# Design review: a minibinder for a pyridoxamine 5'-phosphate oxidase family protein

The target was a pyridoxamine 5'-phosphate oxidase family protein from Actinomycetes, or possibly one domain of it.

Target sequence: MTQLDRSEALALLASVSLGRIVFTQNALPTVRPVNHVIDRGQIVLRTHAGAALTLQTGRAGNGGVVVAYEADAIDPVTHLGWSVIVTGYARLVDDPEDLARYHAMLEPWVAQTMDHAVRIRPDLVSGFRLTAQPLAG

The site lay mainly on strands, where the target's Val22, Phe23, Thr24, Val65 to Ala68, Thr87 to Tyr89 and Leu124 formed a largely nonpolar surface. Beside them were the target's N-terminus and a loop running from Asn26 through Ala27 and Leu28 into Pro29.

The binder was a two-helix miniprotein of 69 residues.

Starting sequence: MTRKERLIRDLGIQHRNKEKRLHRLYLADLEKAGGDEKKRAEITAYYDERGNSAAEFYLIMLKLIESAQ

Predicted structure:
């Protein structure tokens, strides 16, 4: 297992479209799978109006909500691949032009209307690559 | 102030605000329950669980921030 540098980790994060946002809801840890894109170096995901993340980021305003975001690609048979975790502020997207563009870039894979978006700046990044374990001899 | 230091500060502020909200909700639920001892015990257990969970989440996030680049 080897540690990824920041640029490698962010490139791998950009290479997939599924991740997990980690935050709290009603004081419980909550992990939500979401689809993302990378736009101008930030993680962008769509949300619906009633979602806890949407409400929390709306309430926080420009300050944002401290969250973690994880994405990975790990082969379940070989256990090789990588995992990346970003820590940063999640902020509600309120620019109509950006919202329209993100709507076109991200198709929802759930039935709910996803008319909001959240951006996460990758202020802190960590990641690792899972590699083949050498034979002991 | 570094990005890491700012995230630690803001995580702490957000955690303290969650604790204050839980305490306010706890007192409100106790008032609704009145003298019902069984209900009051259930309410206390509920909010104790939430408080412990919030503290653990705060510590996990703090460790994540401290270990990141």
């Amino acid at each position: 297992m080897t540690q990824l540098d920041r640029s490698e980790a962010l490139a791998l994060l950009a290479s997939v479209s599924l991740g997990r946002i980690v935050f709290t809801q009603n004081a419980l840890p909550t992990v939500r799978p979401v689809n993302h894109v990378i736009d101008r170096g930030q993680i962008v995901l769509r949300t619906h109006a009633g979602a806890a993340l949407t409400l929390q980021t709306g309430r926080a305003g420009n300050g944002g909500v401290v969250v973690a975001y994880e994405a990975d690609a790990i082969d379940p048979v070989t256990h090789l691949g990588w995992s990346v975790i970003v820590t940063g502020y999640a902020r509600l997207v309120d620019d109509p032009e950006d919202l329209a563009r993100y709507h076109a870039m991200l198709e929802p894979w759930v039935a709910q209307t996803m008319d909001h978006a959240v951006r996460i700046r990758p202020d802190l990044v960590s990641g690792f690559r899972l590699t083949a374990q050498p034979l002991a001899g | 102030m570094t990005r890491k230091e700012r995230l630690i500060r803001d995580l702490g502020i957000q955690h303290r605000n969650k604790e204050k909200r839980l305490h306010r909700l706890y007192l409100a639920d106790l008032e609704k329950a009145g003298g019902d001892e069984k209900k009051r015990a259930e309410i206390t257990a509920y909010y104790d669980e939430r408080g412990n969970s919030a503290a653990e989440f705060y510590l996990i996030m703090l460790k994540l921030i401290e270990s990141a680049q």

All structures and binding effects described here were predicted by a model, and experiments might show something different. Each candidate was made from, and compared with, the best design so far, called the parent.

## The C-terminus and the strand surface

The first candidate carried Q69M. The binder's terminal Gln69 had hydrogen-bonded to the backbone of target Leu4 and shared a backbone bond with Val125. Predicted affinity was lower, and the starting design remained the parent. The model could not place the mutant reliably, perhaps because a methionine side chain cannot replace an amide's hydrogen bonding.

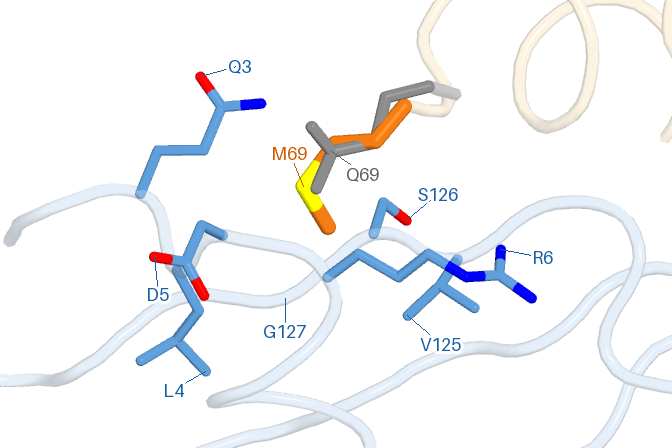
Q69M, with the old side chain in gray, the new one in orange and target residues, including Gln3, Leu4 and Val125, in blue. In every panel, a dashed line is a polar contact in that particular model; a bond that most other predictions lack is treated as absent in the text.

F57V shortened a helix 2 residue that lay against target Val22, Phe23, Thr24 and Pro29. This candidate was less likely to bind, by the model, and was dropped. No dependable pose emerged; valine was probably too small to cover the patch that the aromatic ring had spanned.

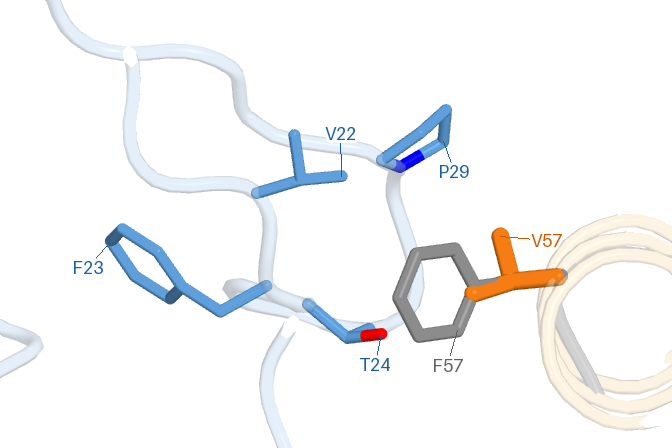
F57V beside target Val22, Phe23, Thr24 and Pro29.

In helix 1, R6L replaced the binder's Arg6, which made a backbone hydrogen bond with target Tyr89 and sat near the like charge of target Arg121. Predicted binding was reduced, so arginine stayed. The mutant's placement was uncertain, and any relief of charge repulsion apparently did not make up for losing the arginine.

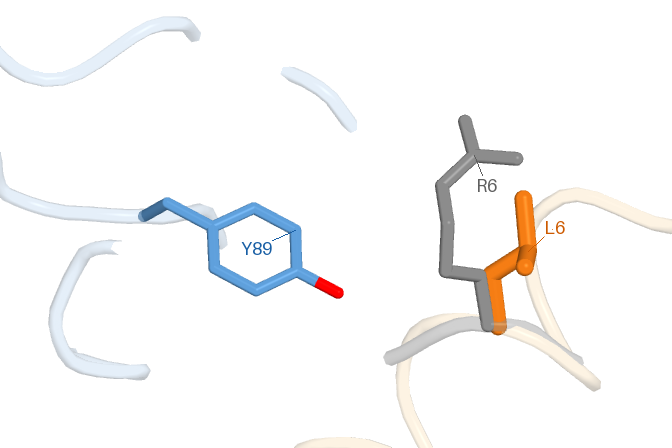
R6L near target Tyr89, with the candidate laid onto the parent's pose.

E49K+Q69N reversed the charge of the binder's Glu49, which had no stable target contact, and shortened the glutamine bonded to target Leu4 and Val125. Predicted affinity was higher, and this candidate became the parent. Lys49 found no stable partner either, Asn69 only grazed target Gln3, Leu124 and Val125, and the binder's Gln14 lost its bond to the backbone of target Gly64. These contacts did not explain the gain, and neither mutation could be credited alone.

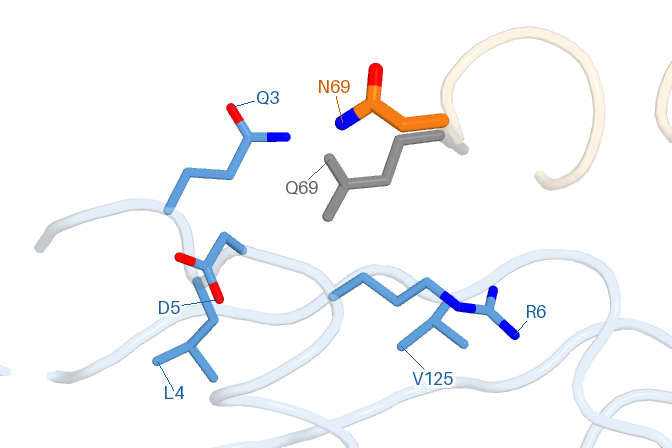
Q69N beside target Gln3, Leu4, Asp5, Arg6 and Val125.

## The edges of the site and the Ala27 loop

R3K+K18A altered two helix 1 residues. Arg3 had rested on target Asp123, near the positive charge of target Arg6, while Lys18 had hydrogen-bonded to target Thr24 and touched Ala27. The pair was predicted to be helpful and was carried forward. Lys3 still met Asp123, but Ala18 made no lasting contact, and target Ala27 also lost its contact with binder Arg50 and its hydrogen bond from Ser53. Removing a lysine from a partly nonpolar area may have eased the cost of burying a charge, although the two mutations were not separated.

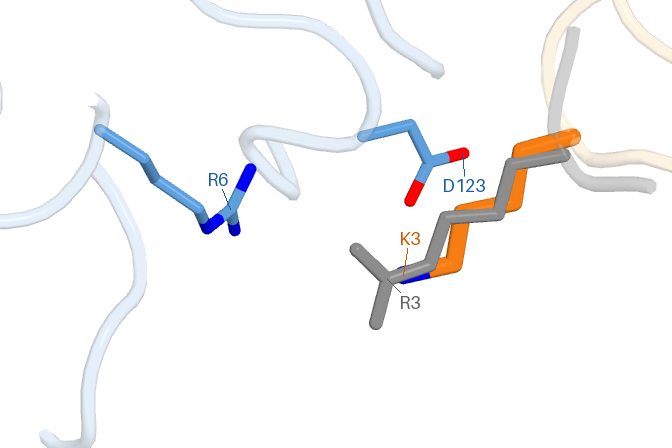
R3K near target Arg6 and Asp123.

A68L enlarged an alanine near the binder's C-terminus that touched target Leu124. Predicted binding was reduced, and alanine was kept. The leucine reached target Thr87 and Ser126 as well as Leu124, and binder Leu64 gained Thr87, but Met61 lost target Val66. Extra bulk at the edge may have disturbed the more central packing.

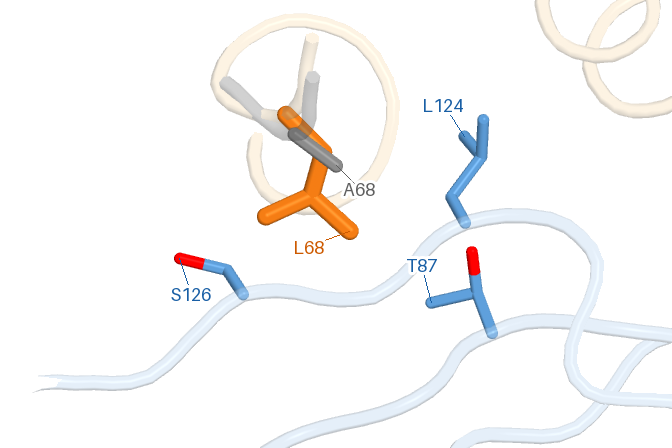
A68L against target Thr87, Leu124 and Ser126.

S53G removed the side chain of a helix 2 serine that leaned on target Pro29. Predicted affinity was much higher, making this the new parent. Gly53 itself only skimmed target Ala27, Leu28 and Pro29, but its neighbors engaged the loop: Lys49 met Leu28, Arg50 regained Ala27, and Ala54 formed a backbone-to-backbone hydrogen bond with Ala27. Glycine usually costs a helix some stability, but here the space it freed probably let the helix settle closer to the loop.

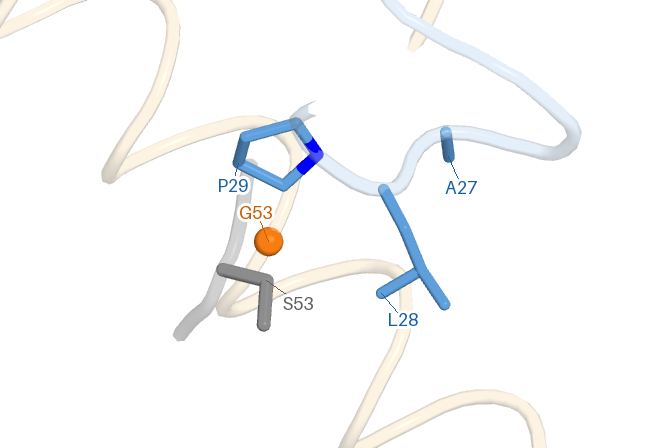
S53G facing target Ala27, Leu28 and Pro29.

L22R+N69E put charges at the binder's Leu22, which lay against target Ala27, and Asn69, which in this parent hydrogen-bonded to target Gln3. The model rated the candidate far less likely to bind, and it was set aside. Arg22 hardly reached Ala27, and Glu69 gave up the Gln3 bond for glancing contact with target Asp123, Leu124 and Val125. Binder Ile13 gained target Ala60, while Lys49 lost Leu28. Either weaker nonpolar contact with the loop or an acid placed near Asp123 could have been responsible.

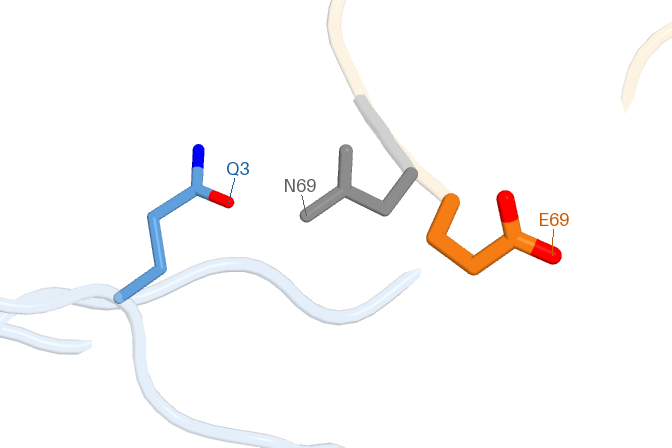
N69E beside target Gln3.

## The Val66 strand and its surroundings

Q14F+M61L changed one residue on each helix. Gln14 had lain against target Val65 and Val66 and hydrogen-bonded to the Val66 backbone, while Met61 had covered target Val66, Val67 and Ala68. Predicted binding was greatly reduced, and neither mutation was kept. Phe14 touched target Gly58 and Val65 without the hydrogen bond, and Leu61 no longer reached Ala68. Both losses may have mattered.

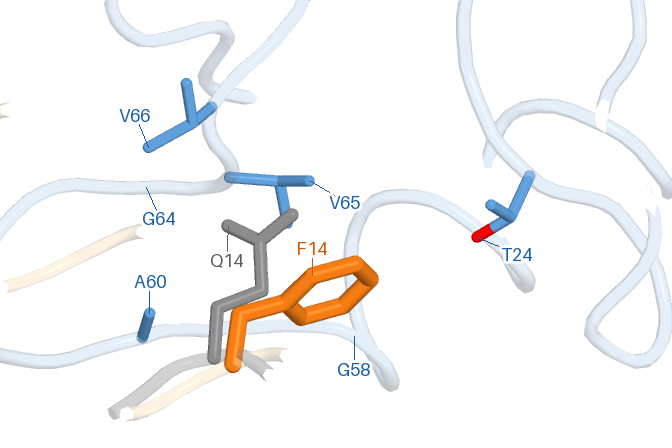
Q14F among target Thr24, Gly58, Ala60, Gly64, Val65 and Val66.

Q14I+R21Q replaced the same glutamine along with the binder's Arg21, which rested against target Arg59 despite their like charges. The combination was predicted to be very harmful and was discarded. With no trustworthy pose to inspect, one plausible reading was that removing a repulsion could not offset losing the amide that bonded to Val66.

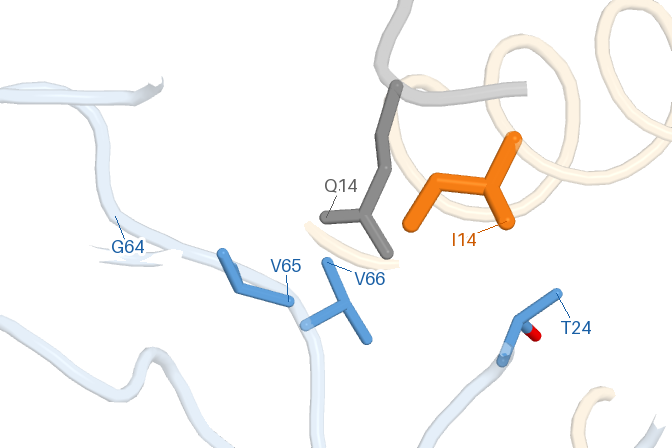
Q14I near target Thr24, Gly64, Val65 and Val66.

A18M+N69Q lengthened the binder's Ala18, which had no regular partner, and Asn69, which bonded to target Gln3. Predicted binding was essentially unchanged, so the parent was retained. Met18 reached target Ala27, whereas Gln69 only brushed Gln3, Leu124 and Val125. A small gain may have canceled a small loss, or neither mattered much.

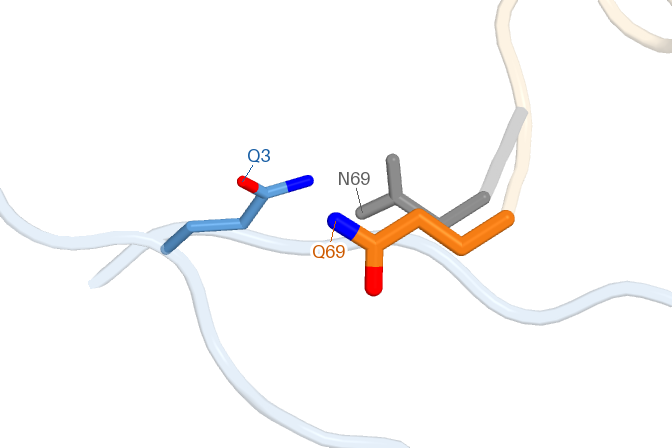
N69Q beside target Gln3.

Q14L changed only the glutamine that contacted target Val65 and bonded to the Val66 backbone. Predicted affinity was much lower, and glutamine stayed. Leucine kept the Val65 contact but lost both the packing and the hydrogen bond at Val66. Because the two side chains are similar in size, this pointed to the amide: an exposed strand backbone can need a polar partner even among nonpolar side chains.

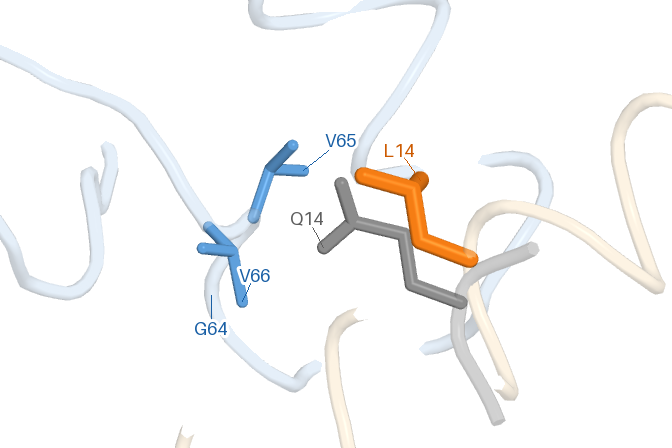
Q14L beside target Gly64, Val65 and Val66.

R6F+F57V added an aromatic ring at the binder's Arg6, by then only in light contact with target Tyr89, and removed the ring lying on target Val22, Phe23 and Thr24. By the model, this candidate was much less likely to bind, and it went no further. It could not be placed with confidence. The result agreed with F57V alone, though R6F may have contributed.

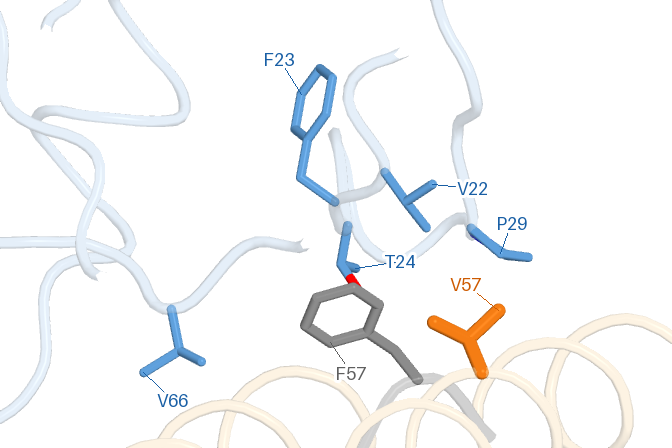
F57V among target Val22, Phe23, Thr24, Pro29 and Val66.

Q14V+M61L put branched nonpolar residues in place of the glutamine bonded to target Val66 and the methionine spanning target Val66 to Ala68. Predicted binding fell sharply, leaving the parent in place. The model found no reliable arrangement for the complex. Valine's inability to form the side-chain hydrogen bond was a likely factor, while the share of M61L remained unknown.

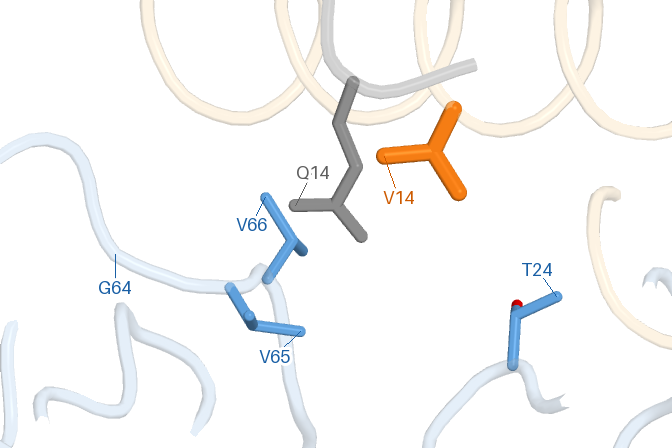
Q14V near target Thr24, Gly64, Val65 and Val66.

Q14F+G53N exchanged the binder's hydrogen-bond partner for target Val66 and added a side chain at Gly53, which lightly touched target Ala27 to Pro29. Together they were predicted to be strongly harmful and were not adopted. The pose was again uncertain. The pair may have removed the strand bond and crowded the loop at once.

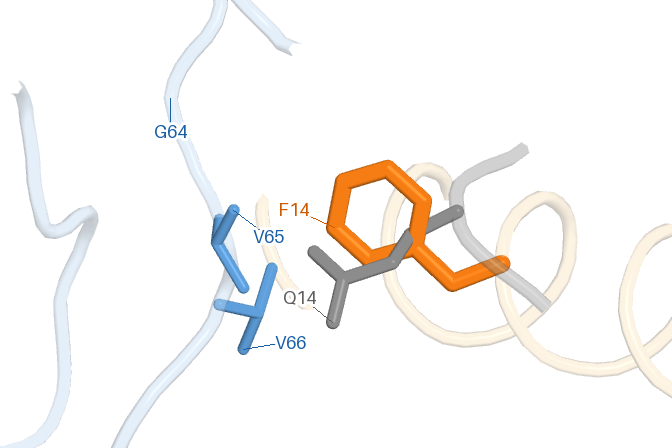
Q14F beside target Gly64, Val65 and Val66.

## Helix 2 and the Asn26 to Pro29 segment

R50Q+N69Q introduced two glutamines. The binder's Arg50 had bonded to the backbone of target Asn26 and lain along Ala27 and Leu28, and Asn69 had bonded to target Gln3. Predicted affinity was far lower, and the parent stood. Both hydrogen bonds survived, but Gln50 missed Ala27 and binder Lys49 lost Leu28. Since N69Q had been predicted harmless alongside A18M, the loss of arginine's long reach over the loop was the likelier cause, though it was not tested alone.

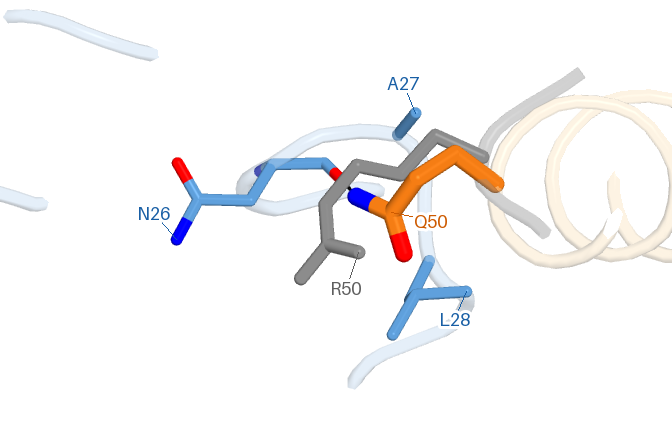
R50Q against target Asn26, Ala27 and Leu28.

K49E+G53R reversed the charge of the lysine resting on target Leu28 and placed arginine where glycine had skimmed Ala27 to Pro29. The candidate was rejected, with predicted binding greatly reduced. Glu49 had no stable contact, Arg53 lay on Leu28 and Pro29, and binder Arg6 regained its backbone bond with target Tyr89. The new arginine may have held the helix off the loop, but the charge reversal could also have hurt.

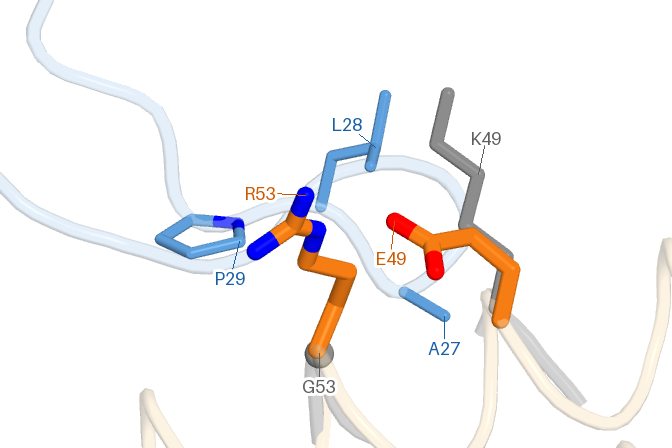
K49E+G53R facing target Ala27, Leu28 and Pro29.

M1Q+G53R paired the same replacement of the loop-facing glycine with a mutation at the binder's Met1, which had no steady hold on the target. The model judged binding far less likely, and neither was retained. Gln1 stayed free and Arg53 touched target Leu28. Binder Arg6 and Ile13 gained contacts with target Tyr89 and Ala60, but Gln14, Lys49 and Arg50 lost Val65, Leu28 and Ala27, respectively. With position 1 outside the interface, bulk at position 53 was the more plausible cause.

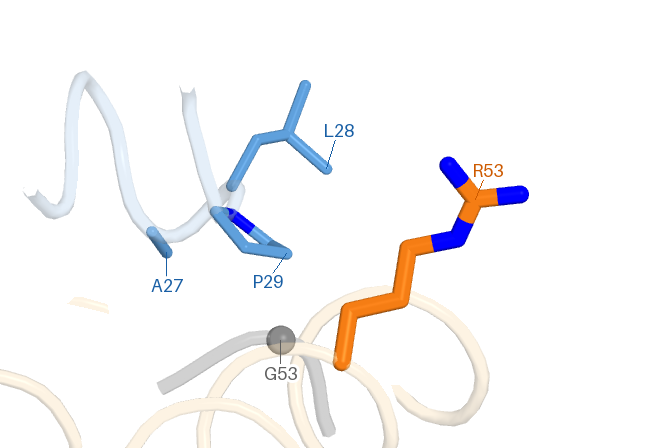
G53R beside target Ala27, Leu28 and Pro29.

K3R+G53R restored arginine at the binder's Lys3, which touched target Asp123 near target Arg6, and again replaced the glycine beside the loop. Predicted affinity was much lower, so the parent was kept. Arg3 had the same neighbors as the lysine, and Arg53 only grazed Leu28 and Pro29. Binder Leu64 gained target Ile85, but Gln14, Lys49 and Arg50 again lost Val65, Leu28 and Ala27. The recurring losses suggested that a large residue at position 53 prevented a close fit.

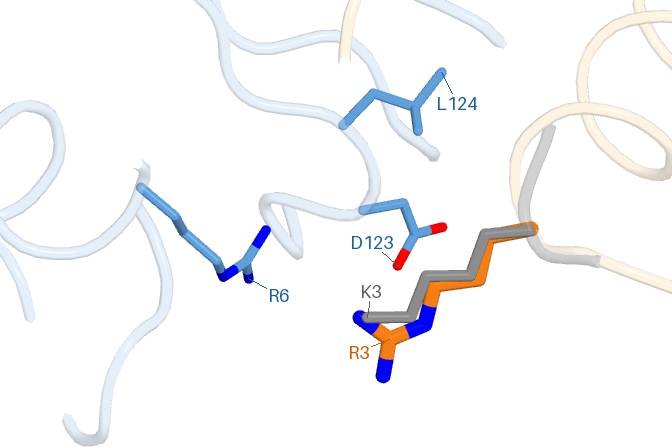
K3R near target Arg6, Asp123 and Leu124.

## The interface as a whole

The best design was the candidate produced by S53G, carrying R3K+K18A+E49K+S53G+Q69N relative to the start. Its predicted binding was greatly improved over the starting design, and its interface was modelled with confidence.

Final sequence: MTKKERLIRDLGIQHRNAEKRLHRLYLADLEKAGGDEKKRAEITAYYDKRGNGAAEFYLIMLKLIESAN

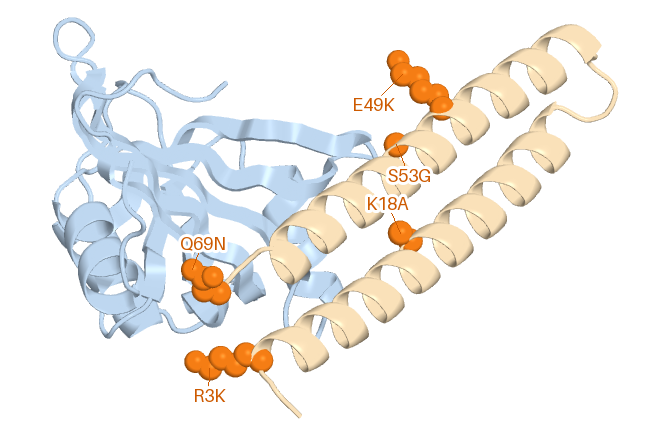
The final complex, with the target in pale blue, the binder in pale orange and the side chains that differ from the start as orange spheres.

The predictions favored a binder that covered the target's strands with nonpolar side chains. On helix 1, Leu7 and Leu11 met target Val66, with Leu7 extending to Tyr89 and Leu124. On helix 2, the large ring of Phe57 covered target Val22 to Thr24, Met61 covered Val66 to Ala68, and Ile65 met Thr87 and Leu124. Of these, only Phe57 was mutated alone. Within that surface, the model favored glutamine at binder position 14, bonded to the Val66 backbone, while the untested Asp10 bonded to target Tyr89.

At the target's Ala27 loop, the predictions favored close approach: glycine at binder position 53, a backbone bond from Ala54, and the long side chains of Lys49 and Arg50 lying along the loop. At the binder's C-terminus, they favored a small residue at 68 and an amide at 69. They argued against nonpolar replacements at positions 6 and 14, a small side chain at 57 and bulk at 53, and suggested that extra contacts at the rim were not worth disturbing the fit on the strands or the loop.